Interviewer: The target is a bacterial BrnT family toxin: MVKFKTYEWDSENTSHILRHEVIPNEVEEACYNNPVLLKTREGRYLALGRSDAGRYLSVVLIPKGKGAVRVITARDMDYKERNLFERKKK

The starting nanobody, numbered sequentially like the target, is: QVQLQESGGGLVQAGGSLRLSCAVSGITFSILVMYWYRQAPGKQRELVAIIDTSGNAYYADSAKGRFTISRDNTKNTVYLQMDNLKPEDTAVYYCNAFWNNQRYWGQGTQVTVSS

The predicted pose of the binder on its target:
Amino acid sequence: MVKFKTYEWDSENTSHILRHEVIPNEVEEACYNNPVLLKTREGRYLALGRSDAGRYLSVVLIPKGKGAVRVITARDMDYKERNLFERKKK
Amino acid sequence: QVQLQESGGGLVQAGGSLRLSCAVSGITFSILVMYWYRQAPGKQRELVAIIDTSGNAYYADSAKGRFTISRDNTKNTVYLQMDNLKPEDTAVYYCNAFWNNQRYWGQGTQVTVSS
Repeated sequence: MVKFKTYEWDSENTSHILRHEVIPNEVEEACYNNPVLLKTREGRYLALGRSDAGRYLSVVLIPKGKGAVRVITARDMDYKERNLFERKKK
Repeated sequence: QVQLQESGGGLVQAGGSLRLSCAVSGITFSILVMYWYRQAPGKQRELVAIIDTSGNAYYADSAKGRFTISRDNTKNTVYLQMDNLKPEDTAVYYCNAFWNNQRYWGQGTQVTVSS
């Protein structure tokens, strides 16, 4: 039930995810479409979710308070992440 | 009442130019990453260009060198200047933003490039 209100995007993180052929819209969709969220170290989260077009994305975020998040990186899920996502969605 | 409204489309000969505009209201424009997408008949909607909050632009390969995205935060408007147009650029062009867990699309503006 966690819903992020805003996403911090700048040239650094936008360019970073573009290296994986991922655009900000896809990240926001994956994080909105009922993702599997896992807390990771240093206050970060791993979000495993699907874009509106059905792409399986792995997103690392850091919350910034008041519903804001900064995206650290995003890429296609690897096979371990895909398996975890499918298992948690059963 | 967030609204995105595109304008500036039309019919143009190959090699010509058009400038599209997208006026944004109902949200704080300066914090938005803005996008142009296009959709040709029978094809999936595809990214054309991105402009971030600092004004940095990123382009799909099909647009590089011919299209320029820009923004004017005093007018809450994003633009797409399209030069050296080709028939394959024929599509409905949409501006897009995501804010507060909602995705907003304009109604689109038709661009038709004749040979």

Designer: Every structure and binding outcome here is computed, not measured.

Interviewer: The first design is Asn101Phe, in the binder's CDR3. The asparagine hydrogen-bonds to the target's Phe4 backbone and rests against Tyr32. What happens?

Designer: Predicted binding is reduced. Phenylalanine lies along the target's Lys3, Phe4 and Lys5, forming a backbone hydrogen bond with Lys5, but the original contacts go and the binder shifts. The ring may be too bulky here.

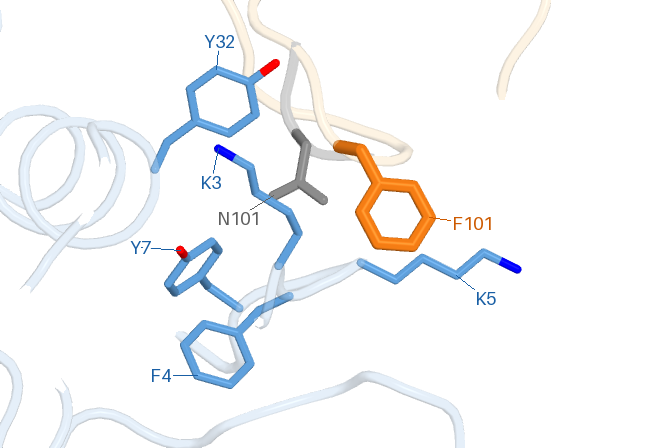
Asn101Phe near the target's Phe4, Lys5 and Tyr32, with the old side chain gray, the new one orange and target residues blue. Throughout, dashed lines are the polar contacts of just the one model drawn; the text follows the consensus of the predictions, so the two can differ.

Interviewer: What about Val33Phe+Arg103His? Val33, in CDR1, touches the target's Trp9, and Arg103, in CDR3, forms salt bridges with the target's Glu29 and Asp52.

Designer: The pair reduces predicted binding. In a shifted pose, Phe33 reaches the target's Trp9, Thr14 and Pro24, while His103 touches Asn25 and hydrogen-bonds to Glu29. The salt bridges go, but neither substitution can be singled out.

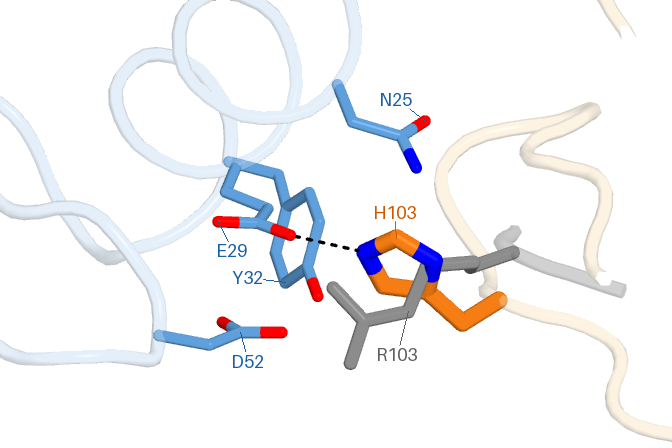
Arg103His with the target's Asn25, Glu29, Tyr32 and Asp52.

Interviewer: Tyr58, in CDR2, lies against the target's Thr14 and Leu18 and hydrogen-bonds to Ser15. How does Tyr58Asn fare?

Designer: Predicted binding is reduced, and the binder's placement becomes uncertain. Asparagine is probably too small to cover that stretch of helix.

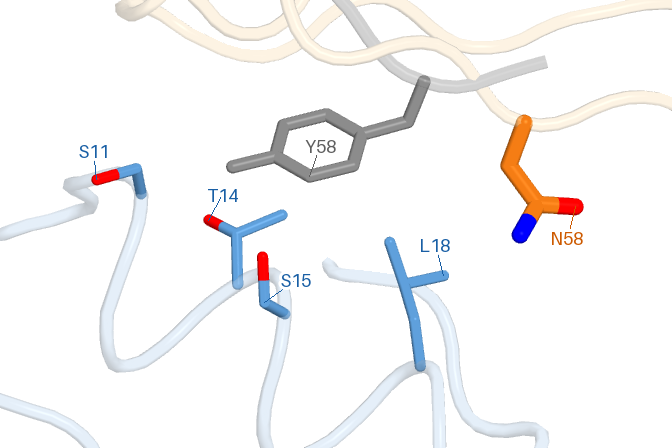
Tyr58Asn with the target's Thr14, Ser15 and Leu18.

Interviewer: And Asn101Ile, replacing the contacts with the target's Phe4 and Tyr32?

Designer: It reduces predicted binding. Isoleucine makes no lasting contact with the target, perhaps because a branched, nonpolar side chain fits poorly where the amide sat.

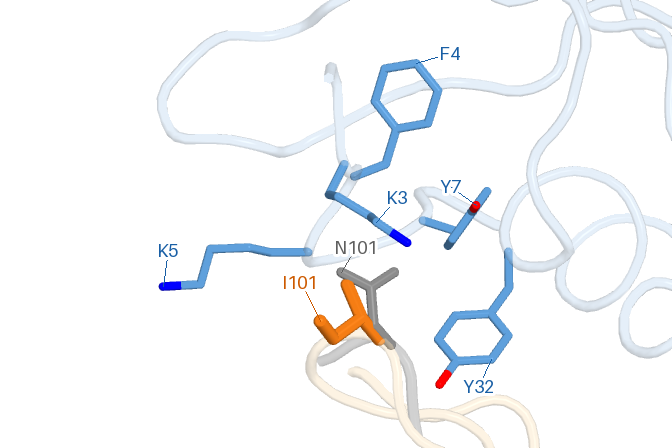
Asn101Ile with the target's Phe4, Lys5 and Tyr32.

Interviewer: Tyr58Phe removes the hydroxyl from the ring beside the target's Thr14, Ser15 and Leu18. The result?

Designer: Predicted binding is reduced, with no reliable pose. That suggests the hydroxyl matters in this design, possibly through its bond to Ser15.

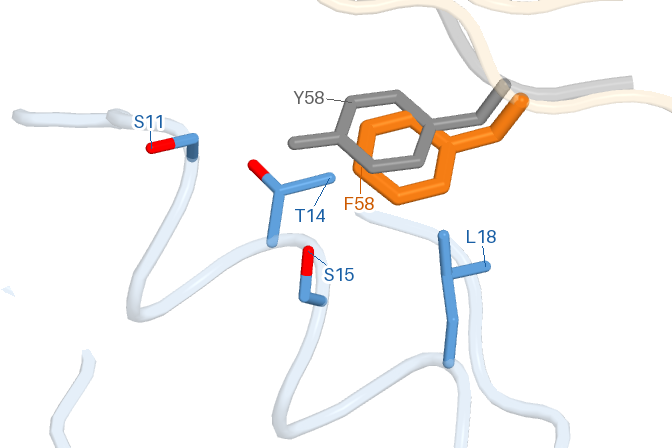
Tyr58Phe with the target's Thr14, Ser15 and Leu18.

Interviewer: Take Val33Phe+Gln102Asn. Val33 touches the target's Trp9, while Gln102, in CDR3, has no consistent contact.

Designer: Predicted binding is greatly reduced. The complex is too uncertain to show why, or which substitution is responsible.

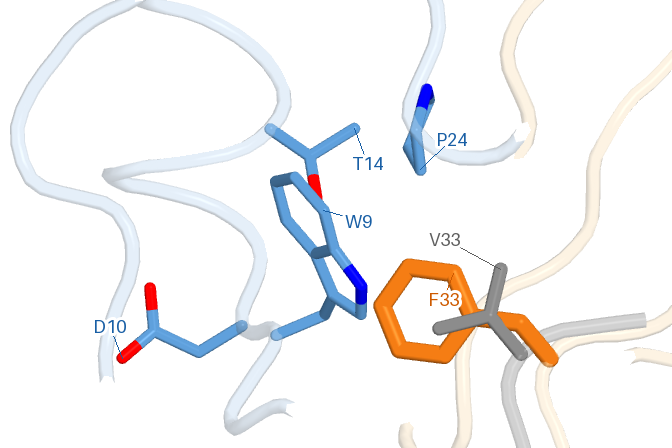
Val33Phe with the target's Trp9, Thr14 and Pro24.

Interviewer: Ile50, in CDR2, sits against the target's Ile23. What does Ile50Trp do?

Designer: It reduces predicted binding. Tryptophan covers the target's Ile23 and Pro24, and the binder moves, gaining contacts through its Tyr35 and Phe98. The large ring probably displaces a better fit.

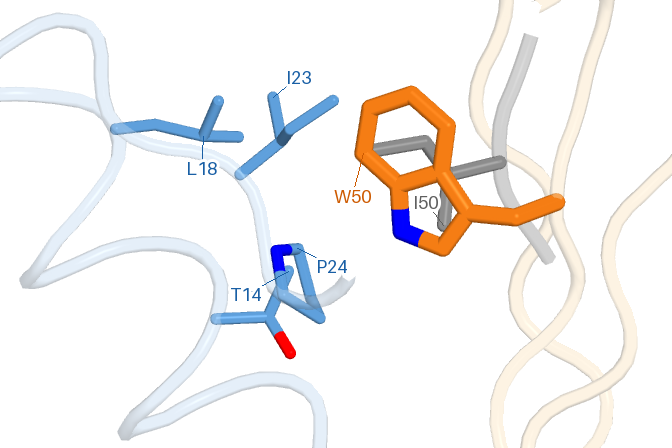
Ile50Trp with the target's Leu18, Ile23 and Pro24.

Interviewer: How about Thr53Tyr+Asn101Val? Thr53, in CDR2, grazes the target's Trp9, and Asn101 meets Phe4 and Tyr32.

Designer: Predicted binding is reduced, and no dependable pose emerges. Valine may share isoleucine's problem, though the tyrosine could also contribute.

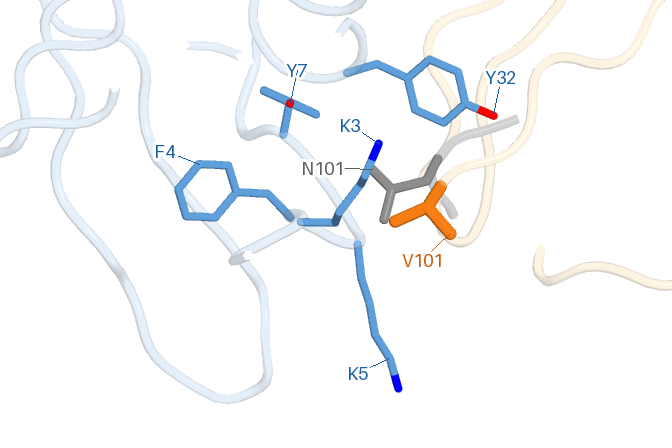
Asn101Val with the target's Phe4, Lys5 and Tyr32.

Interviewer: Tyr58His+Arg103His changes the ring on the target's Thr14, Ser15 and Leu18, and the arginine paired with its Glu29 and Asp52. What follows?

Designer: Predicted binding is essentially unchanged, so the starting design remains the baseline. The pose shifts, His58 keeps only Leu18, and His103 touches the target's Asn25 and hydrogen-bonds to Glu29. The substitutions could be neutral or could offset each other.

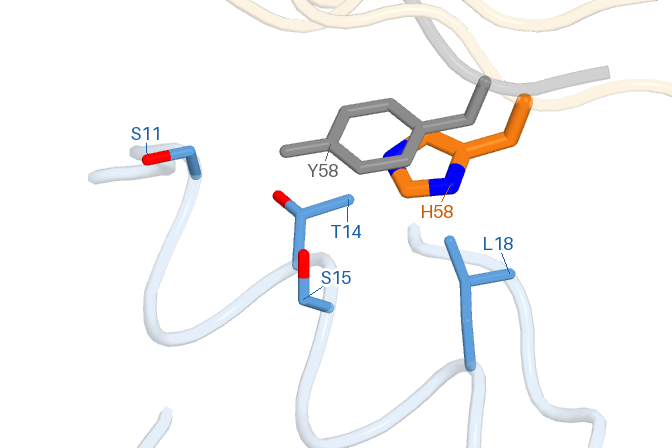
Tyr58His with the target's Thr14, Ser15 and Leu18.

Interviewer: And Arg103His alone, replacing those salt bridges to the target's Glu29 and Asp52?

Designer: Predicted binding is improved, and this becomes the baseline. His103 rests against the target's Asn25 and Glu29, hydrogen-bonding to the latter, and the binder's Asp52 now reaches Thr14. The shorter side chain may let the binder settle better. By comparison, His58 and Phe33 each appear to have been a cost when paired with it.

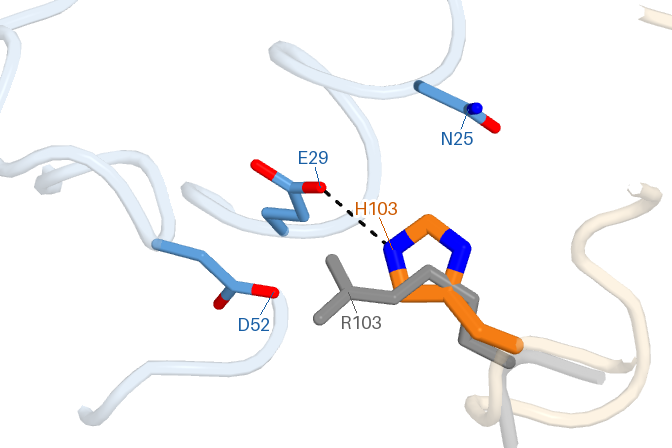
Arg103His with the target's Asn25, Glu29 and Asp52.

Interviewer: Consider Val33Phe+Phe98Leu. Val33 now touches the target's Trp9 and Pro24, and Phe98, in CDR3, lies against Glu28.

Designer: This pair greatly improves predicted binding and becomes the baseline. Phe33 keeps both contacts, and Leu98 fits against the target's Asn25, Glu28 and Tyr32, although the binder's Asp52, Thr53 and His103 each lose a contact. Since Phe33 did not help before, flexible leucine may both suit this helix and make room for it.

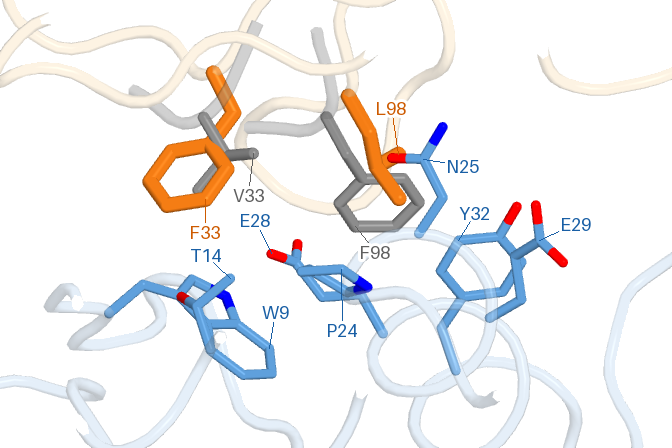
Val33Phe+Phe98Leu with the target's Trp9, Pro24, Asn25, Glu28 and Tyr32.

Interviewer: Asn100, in CDR3, only brushes the target's Lys5. What comes of Asn100Arg?

Designer: Predicted binding is greatly reduced, and the pose becomes unreliable. So light a contact does not explain the loss.

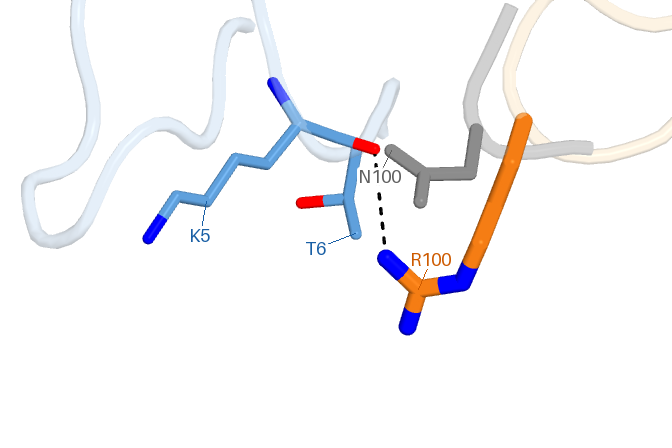
Asn100Arg with the target's Lys5 and Thr6.

Interviewer: What of Phe33Asn+Leu98Phe? Phe33 covers the target's Trp9 and Pro24, and Leu98 meets Asn25, Glu28 and Tyr32.

Designer: Together they greatly reduce predicted binding. Asn33 only skims its neighbours, Phe98 keeps just Glu28, and the binder's Trp99 leaves the target's Thr6. His103 gains contacts, but these probably cannot replace the nonpolar packing lost at both sites.

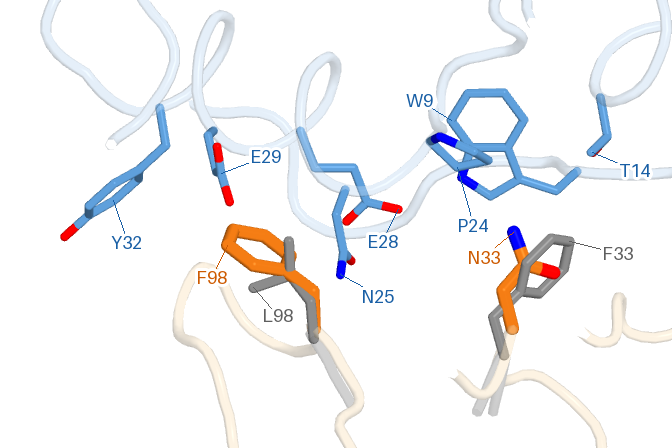
Phe33Asn+Leu98Phe with the target's Trp9, Pro24, Asn25, Glu28 and Tyr32.

Interviewer: Now Tyr35Trp+His103Phe. Tyr35, in CDR1, hydrogen-bonds to the backbone and side chain of the target's Asn25. His103 now hydrogen-bonds to the target's Glu29, Tyr32 and Asp52.

Designer: Predicted binding is greatly reduced, with no trustworthy pose. Tryptophan lacks the hydroxyl and phenylalanine's ring cannot form those bonds, so either could be responsible.

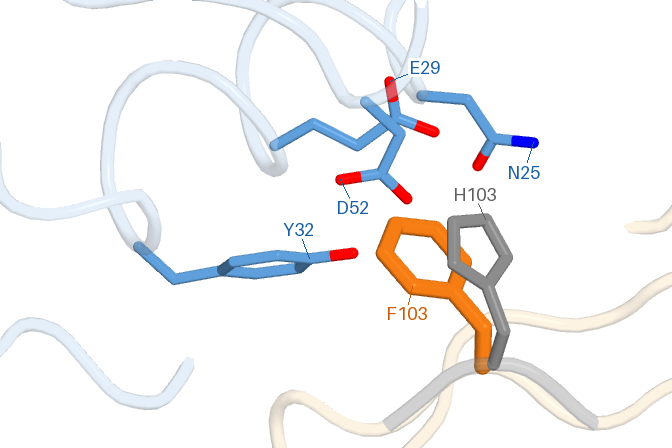
His103Phe, laid onto the baseline's pose, with the target's Glu29, Tyr32 and Asp52.

Interviewer: Asn101 still meets the target's Phe4 backbone and Tyr32. How does Asn101Tyr do?

Designer: It greatly reduces predicted binding. Tyrosine keeps both contacts and adds the target's Lys3, but the binder's Trp99 loses Thr6. As with the other replacements here, a bulkier or greasier residue may disturb the loop's fit.

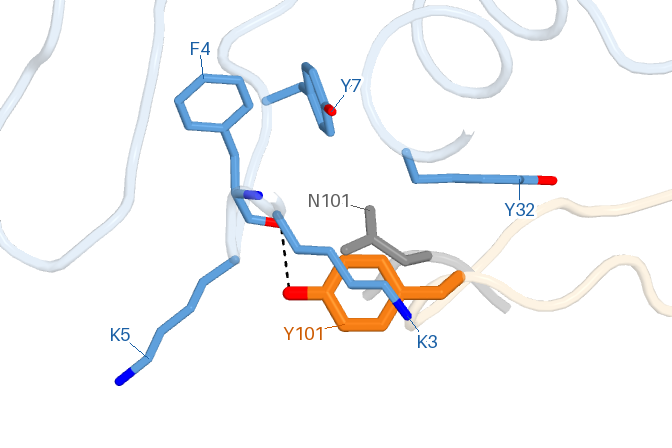
Asn101Tyr with the target's Lys3, Phe4 and Tyr32.

Interviewer: And Asp52Gly+Tyr58Trp? The binder's Asp52, in CDR2, grazes the target's Ser11, and Tyr58 rests on Thr14 and Leu18.

Designer: Predicted binding is greatly reduced, and the placement is uncertain. Glycine might loosen the loop, or tryptophan might crowd the helix.

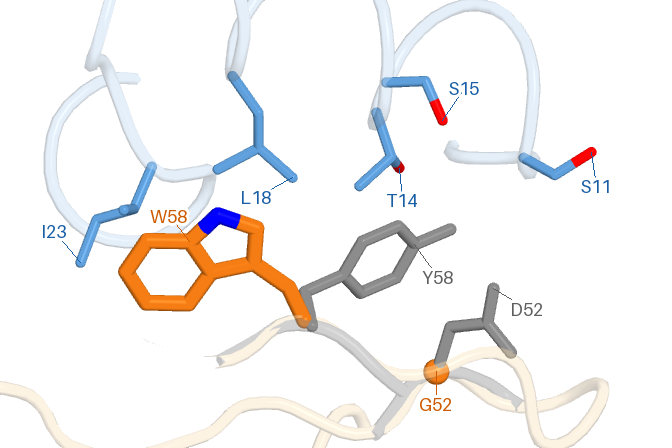
Asp52Gly+Tyr58Trp, laid onto the baseline's pose, with the target's Ser11, Thr14 and Leu18.

Interviewer: Leu98Arg puts a charge where leucine touches the target's Asn25, Glu28 and Tyr32. What happens?

Designer: It greatly reduces predicted binding. The binder adopts a different pose, with Arg98 forming salt bridges to the target's Glu21 and Asp76 while close to the like-charged Arg55. The original spot seems to want compact, nonpolar packing despite the nearby glutamates.

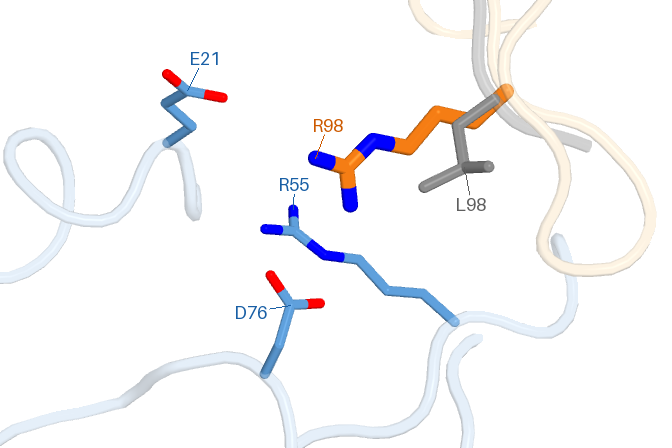
Leu98Arg, with the old binder laid onto the new pose, near the target's Glu21, Arg55 and Asp76.

Interviewer: How about Tyr35Trp+His103Asn, at the residues bonded to the target's Asn25 and to its Glu29, Tyr32 and Asp52?

Designer: Predicted binding is greatly reduced, without a credible pose. Both designs containing Trp35 behave this way, which suggests it disrupts the bonds to Asn25, but both also lack His103.

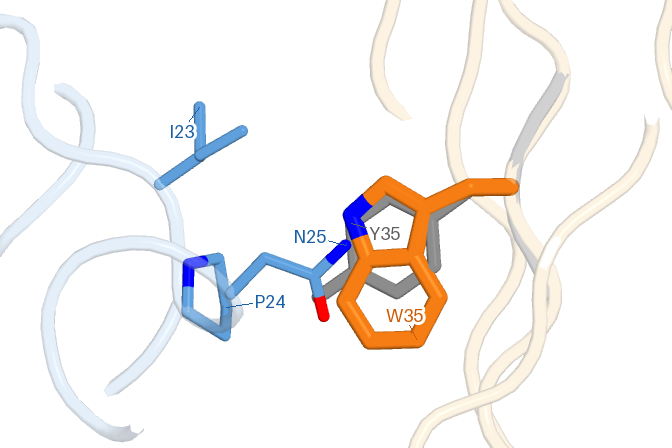
Tyr35Trp, laid onto the baseline's pose, with the target's Ile23, Pro24 and Asn25.

Interviewer: What about Leu32Pro+Asn100Arg? Leu32, in CDR1, has no regular target contact, and Asn100 brushes the target's Lys5.

Designer: Predicted binding is improved, making this the baseline. Pro32 grazes the target's Trp9, Arg100 skims Lys5 and Thr6, and the binder's Phe33 gains Thr14. Arg100 alone was harmful, so proline makes the difference, perhaps by stiffening CDR1 and positioning Phe33. Whether arginine helps alongside it is unknown.

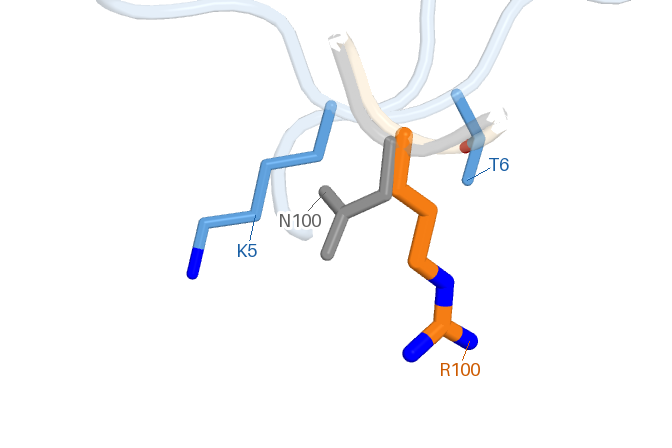
Asn100Arg with the target's Lys5 and Thr6.

Interviewer: Which design is best overall?

Designer: That one, carrying Leu32Pro+Val33Phe+Phe98Leu+Asn100Arg+Arg103His. Its predicted binding is greatly improved over the start, and its interface is modelled with confidence.

Its sequence is: QVQLQESGGGLVQAGGSLRLSCAVSGITFSIPFMYWYRQAPGKQRELVAIIDTSGNAYYADSAKGRFTISRDNTKNTVYLQMDNLKPEDTAVYYCNALWRNQHYWGQGTQVTVSS

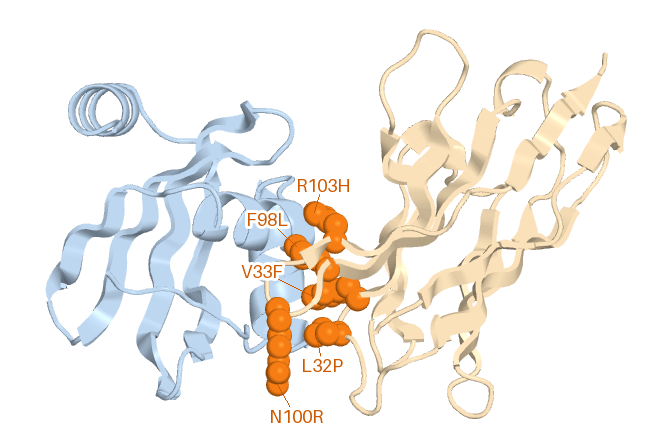
The final complex, with the target pale blue, the binder pale orange and side chains that differ from the start as orange spheres.

Interviewer: So what does this target want from a binder?

Designer: The predictions favor hydrogen bonds to the target's Asn25, supplied by the binder's Tyr35, Asn96 and framework Tyr37, with nonpolar packing nearby. The binder's Leu47 and Ile50 cover the target's Ile23, and Tyr58 covers Leu18. An aromatic ring at binder position 33 spans the target's Trp9, Thr14 and Pro24, but is favored only in designs that also have leucine at 98, against Asn25, Glu28 and Tyr32. Proline at binder position 32 appears to support this arrangement.

In CDR3, they favor modest polar side chains: Asn101 for the target's Phe4 backbone, and His103 for its Glu29, Tyr32 and Asp52. On the binder, they disfavor tryptophan at 50 and probably 35, aromatic or branched nonpolar residues at 101, replacing Tyr58, arginine at 98, and arginine at 100 without Pro32. Extra contacts or salt bridges alone do not ensure better predicted binding.